The starting design was an 80-residue minibinder that laid its first helix, and the loop after it, against a largely helical target, a DUF4298 domain-containing protein.

Target: MKKDVIENEKRLNELTDLLNELNEVLDKLEAKTEDLNKLKEYYISEEYMNDVDISNETDEYDDIACGVLSEDLAYDLLGDSHQTSIRMLEIATKMIKEY

Starting binder: RSAELQRYIDALEANVARYRALSDESMAEWKRRHEEKKRRGEDPRSPPVLTAEEIQVLRNIAAAVQGIIDAAEKEKRAAQ

The binder's helix ran from the target's Lys97 past Leu89 and His82 to Tyr75 and Asp72, while its loop reached the target's Tyr43, Tyr48 and Met49. All structures here were modeled, so every effect on binding is a prediction, not a measurement.

The first candidate combined Arg20Pro, Asp24Ser and Lys38Gly in the binder's first helix. Arg20 had hydrogen-bonded to the target's Gln83, touched Ile86 and paired with Glu90; Asp24 grazed Gln83; Lys38 touched Glu71 and paired with Asp72. The prediction suggested poorer binding, and no reliable pose emerged. Lost salt bridges or a proline-disrupted helix could each be responsible.

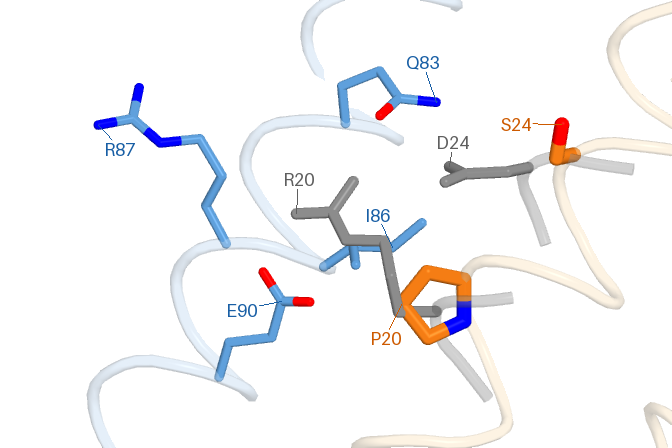
Arg20Pro and Asp24Ser near the target's Gln83, Ile86, Arg87 and Glu90, with old side chains gray, new ones orange and target residues blue. Here and below, any dashes link polar atoms that lie close in one sampled model; the text counts only contacts that most of the models share.

Arg1Phe changed the binder's first residue, which hydrogen-bonded to the backbone of the target's Tyr99. Once it was introduced, the predicted interaction weakened. The binder could not be placed with confidence, perhaps because phenylalanine's side chain cannot donate that bond.

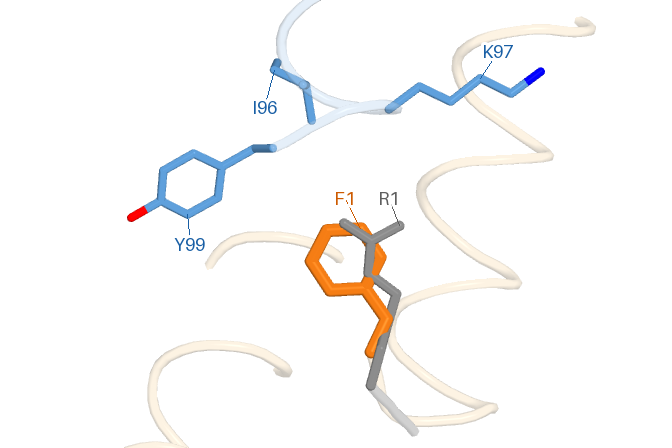
Arg1Phe beside the target's Ile96, Lys97 and Tyr99.

Leu12Ile altered a helix residue resting on the target's Thr93. It shifted predicted binding unfavorably and left the pose uncertain. Isoleucine branches closer to the backbone and may fit less well there.

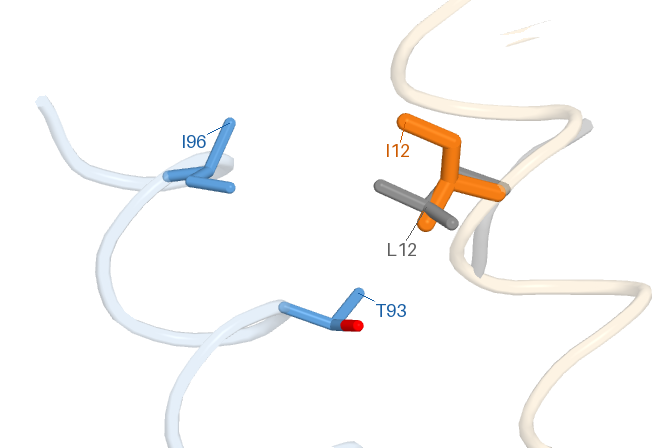
Leu12Ile beside the target's Thr93 and Ile96.

Pro44Trp replaced a loop proline that only brushed the target's Glu71. Modeling suggested much better binding, and this became the best design so far. Tryptophan packed against the target's Tyr48, Val52, Ser70 and Glu71, its broad ring probably covering surface that proline left exposed. The binder's His34 also gained hydrogen bonds to Asp72 and the Glu71 backbone, although Pro47 eased off the target's Ile44.

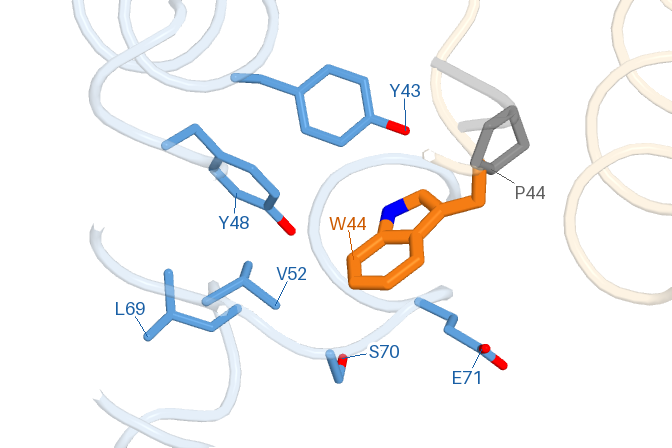
Pro44Trp among the target's Tyr48, Val52, Ser70 and Glu71.

Next came Pro47Val, at that loop residue now scarcely reaching the target's Ile44. With it, the computed interaction weakened. Valine met the target's Lys40, but the binder's Asp43 lost Met49 and Trp44 lost Val52, suggesting that the loop had shifted.

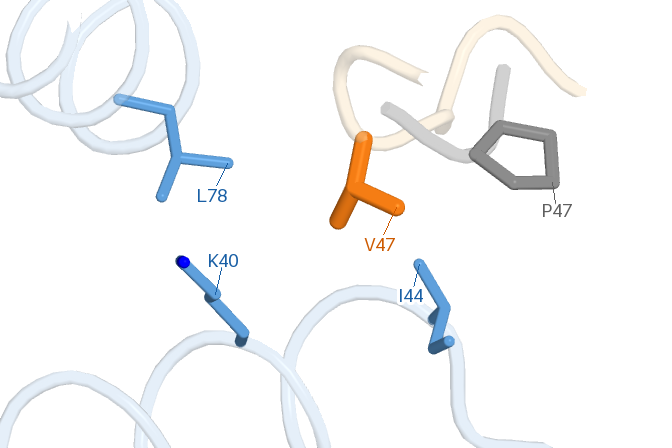
Pro47Val near the target's Lys40, Ile44 and Leu78.

Another candidate combined Ser23Gly, Arg39Ala and Trp44Pro. Ser23 had hydrogen-bonded to the target's His82, Arg39 had no steady partner, and Trp44 covered the patch around Tyr48. Together they moved predicted binding in an unfavorable direction. Glycine only skimmed the target, alanine and proline made no lasting contact, and His34 lost its hydrogen bonds. Removing the tryptophan plausibly contributed, though the mutations were not separated.

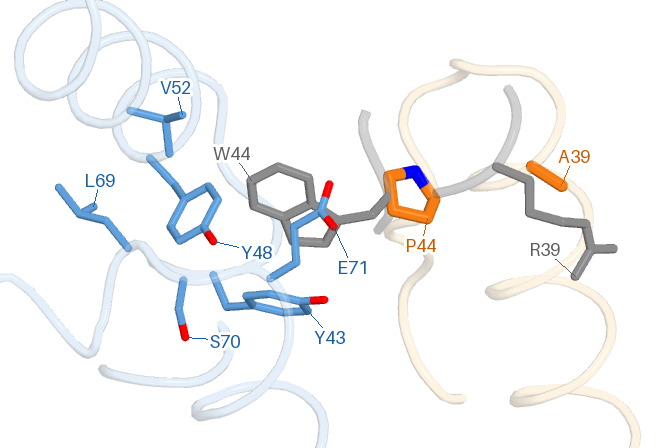
Trp44Pro and Arg39Ala, with the target's Tyr48, Val52, Ser70 and Glu71.

Ala72Ser lay in the binder's second helix, where alanine had no steady target contact. The calculation suggested essentially unchanged binding, and the mutation was not kept. Serine likewise stayed clear of the target, which probably explains the indifference.

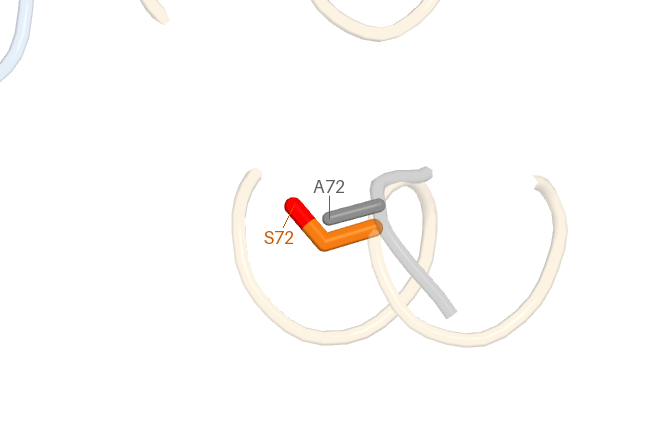
Ala72Ser, with no target residue near enough to show.

Trp44Asn exchanged the ring lying on the target's Tyr48, Val52, Ser70 and Glu71 for a small polar group. Once it was in place, the predicted interaction weakened sharply. Asparagine hydrogen-bonded to Glu71, but the packing vanished, as did the bond from the binder's His34 to the Glu71 backbone. A polar contact apparently could not replace broad coverage.

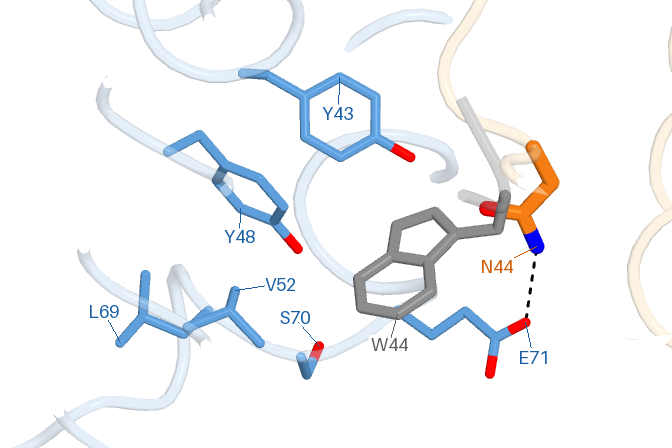
Trp44Asn among the target's Tyr48, Val52, Ser70 and Glu71.

Ala17Lys, Pro47Val and Pro48Leu arrived together. Ala17, in the first helix, had no regular partner; in the loop, Pro47 grazed the target's Ile44 and Pro48 touched Lys40. The combination shifted predicted binding favorably and became the best design so far. Lys17 stayed off the target, Val47 took over Lys40, and Leu48 reached His82. Nearby, the binder's Met27 added Gln83 and Trp30 added Leu78. Since Pro47Val alone had fared worse, the gain seemed to need its companions, perhaps leucine's longer reach.

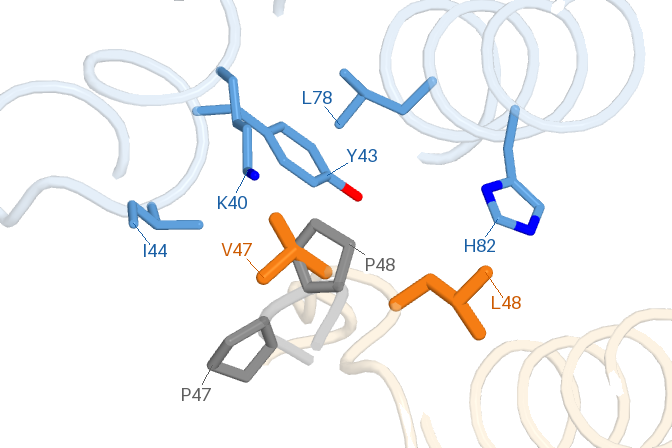
Pro47Val and Pro48Leu near the target's Lys40, Ile44, Leu78 and His82.

Asn60Leu changed a second-helix residue with no persistent target contact. Modeling indicated about the same binding, so asparagine stayed. Leucine found no partner either, and presumably added nothing to the interface.

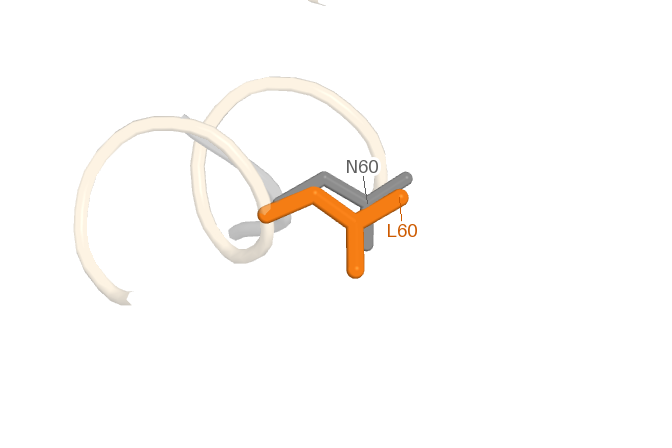
Asn60Leu, with no target residue within drawing range.

Leu12Met, Trp30Lys and Leu48Lys followed. Leu12 had rested on the target's Thr93, Trp30 on Tyr75, Leu78 and Gly79, and Leu48 on His82. With these introduced, the computed interaction weakened greatly. Met12 and Lys48 kept their partners, but Lys30 hardly reached Tyr75, and the binder's Met27 lost His82 and Gln83. Trading a ring for a charged chain over nonpolar surface was a likely, though unisolated, cause.

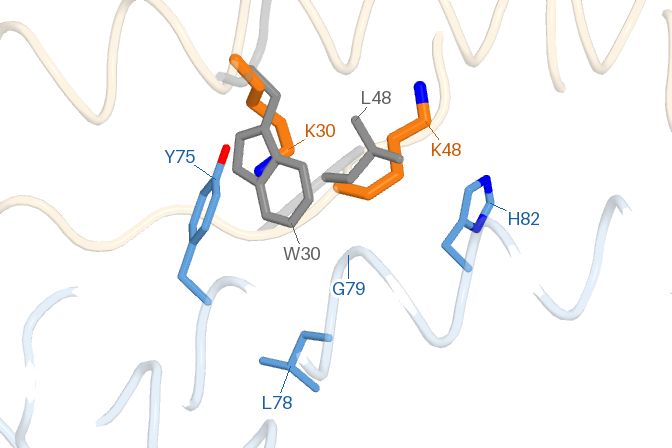
Trp30Lys and Leu48Lys beside the target's Tyr75, Leu78, Gly79 and His82.

His34Val replaced a helix residue that packed on the target's Tyr75 and hydrogen-bonded to Asp72 and the Glu71 backbone. Placed in the best design so far, it shifted predicted binding strongly for the worse. Valine kept Tyr75 but could make neither bond, suggesting that this acidic spot needed a polar partner as well as packing.

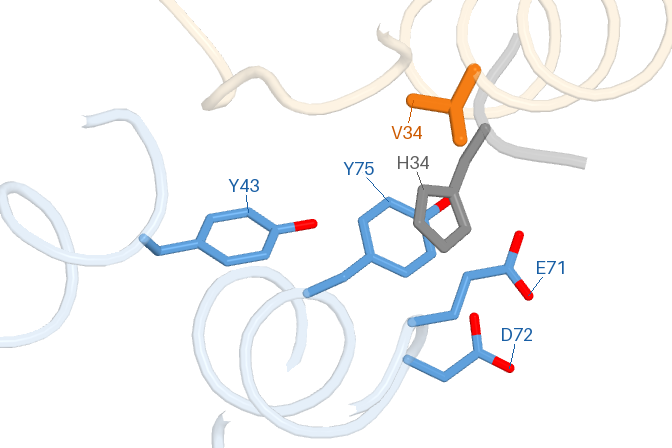
His34Val near the target's Glu71, Asp72 and Tyr75.

Lys31Arg, Arg45Tyr and Leu48Met were tried as a set. Lys31, in the helix, brushed the target's Tyr75, and Leu48 touched His82. Arg45 hydrogen-bonded to the backbone of the target's Tyr43 and Ser45 while packing on Tyr43, Tyr48 and Met49. The model pointed to much poorer binding. Arg31 and Met48 preserved the old contacts, whereas Tyr45 lost the hydrogen bonds and Met49, making it the likeliest culprit.

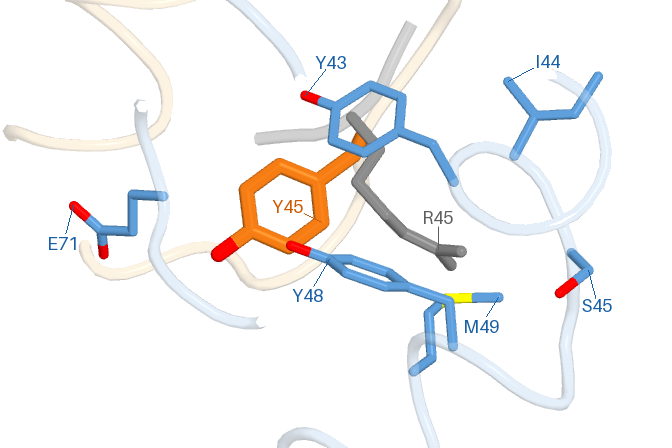
Arg45Tyr among the target's Tyr43, Ser45, Tyr48 and Met49.

Trp44Pro, Val47Ala and Leu48Pro all fell in the loop, where Trp44 covered the target's Tyr48 patch, Val47 touched Lys40 and Leu48 touched His82. Once they were made, the expected interaction weakened substantially. Pro44 retained only Glu71, Ala47 touched Lys40 and Ile44, and Pro48 had no steady partner. The smaller side chains probably left too much surface uncovered.

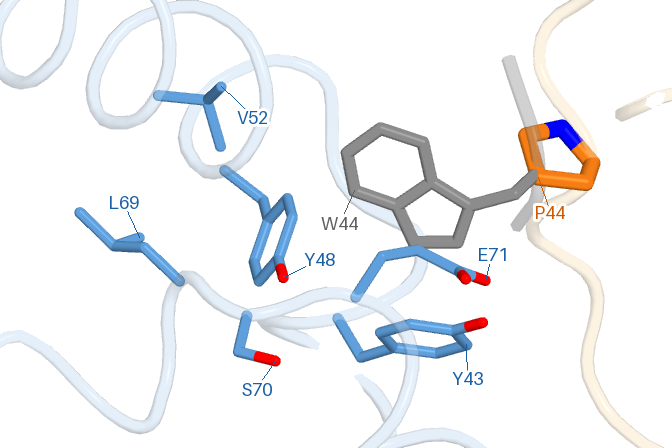
Trp44Pro with the target's Tyr48, Val52, Ser70 and Glu71.

Another candidate carried Arg1Trp, Glu13Phe and His34Val. Arg1 now bonded to the backbone of the target's Ile96 and Lys97, Glu13 touched Thr93 and formed a salt bridge with Lys97, and His34 engaged Glu71, Asp72 and Tyr75. Predicted binding shifted very unfavorably, and no dependable pose was found. His34Val had been costly alone, so the others' share remained unclear.

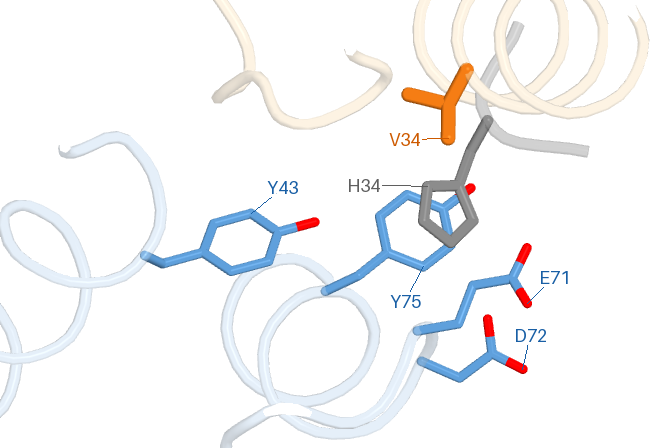
His34Val beside the target's Glu71, Asp72 and Tyr75.

Val16Phe, His34Ile and Arg45Tyr were also combined. Val16, in the helix, packed on the target's Leu89 and Glu90, His34 bonded to Glu71 and Asp72, and Arg45 to the backbone of Tyr43 and Ser45. The computation suggested far poorer binding, with the binder's placement unresolved. Losing both polar anchors could account for that, and phenylalanine may have added crowding.

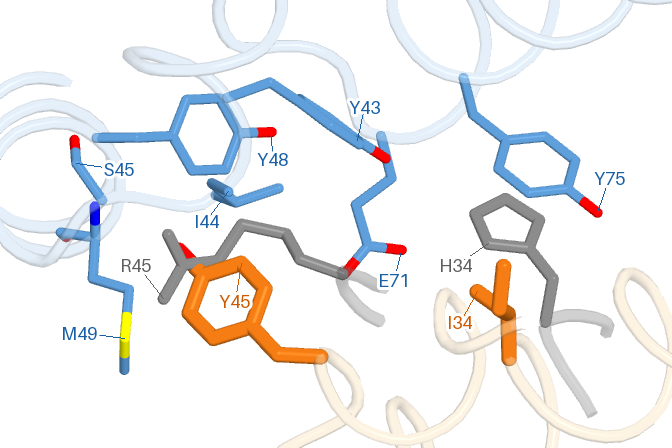
Arg45Tyr and His34Ile near the target's Tyr43, Tyr48, Glu71 and Tyr75.

The best design overall carried Pro44Trp, Ala17Lys, Pro47Val and Pro48Leu. Its interface was modeled confidently, and it was predicted to bind far better than the start.

Final binder: RSAELQRYIDALEANVKRYRALSDESMAEWKRRHEEKKRRGEDWRSVLVLTAEEIQVLRNIAAAVQGIIDAAEKEKRAAQ

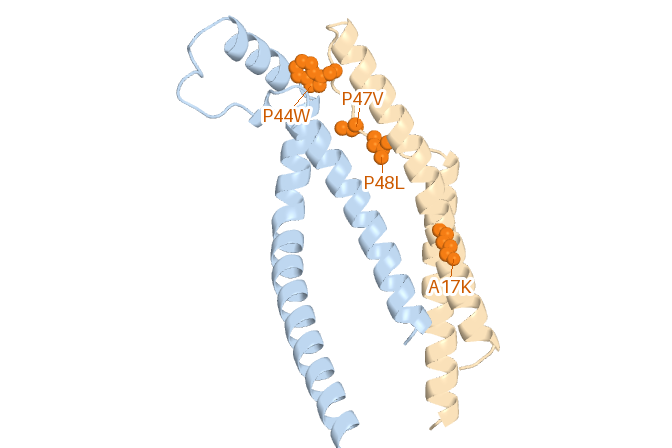
The final complex, with the target pale blue, the binder pale orange and side chains differing from the start as orange spheres.

For this target, the predictions favored a helix and loop that combined broad packing with well-placed polar groups. The clearest preferences were tryptophan at binder position 44, over the target's Tyr48 and Val52, and histidine at 34, bonding to Glu71 and Asp72. Binder Arg1, which bonded to the target's backbone, and Leu12, on its Thr93, each outperformed a single replacement.

Evidence from combined mutations also supported binder Trp30 on the target's Tyr75 and Leu78, Arg45 against its backbone, and Val47 together with Leu48. The salt bridges from binder Glu13, Arg20 and Lys38 remained in the final model but were never tested singly. The predictions argued against shrinking the large rings or replacing hydrogen-bonding anchors with hydrophobic groups, and showed no benefit from the second-helix mutations away from the target.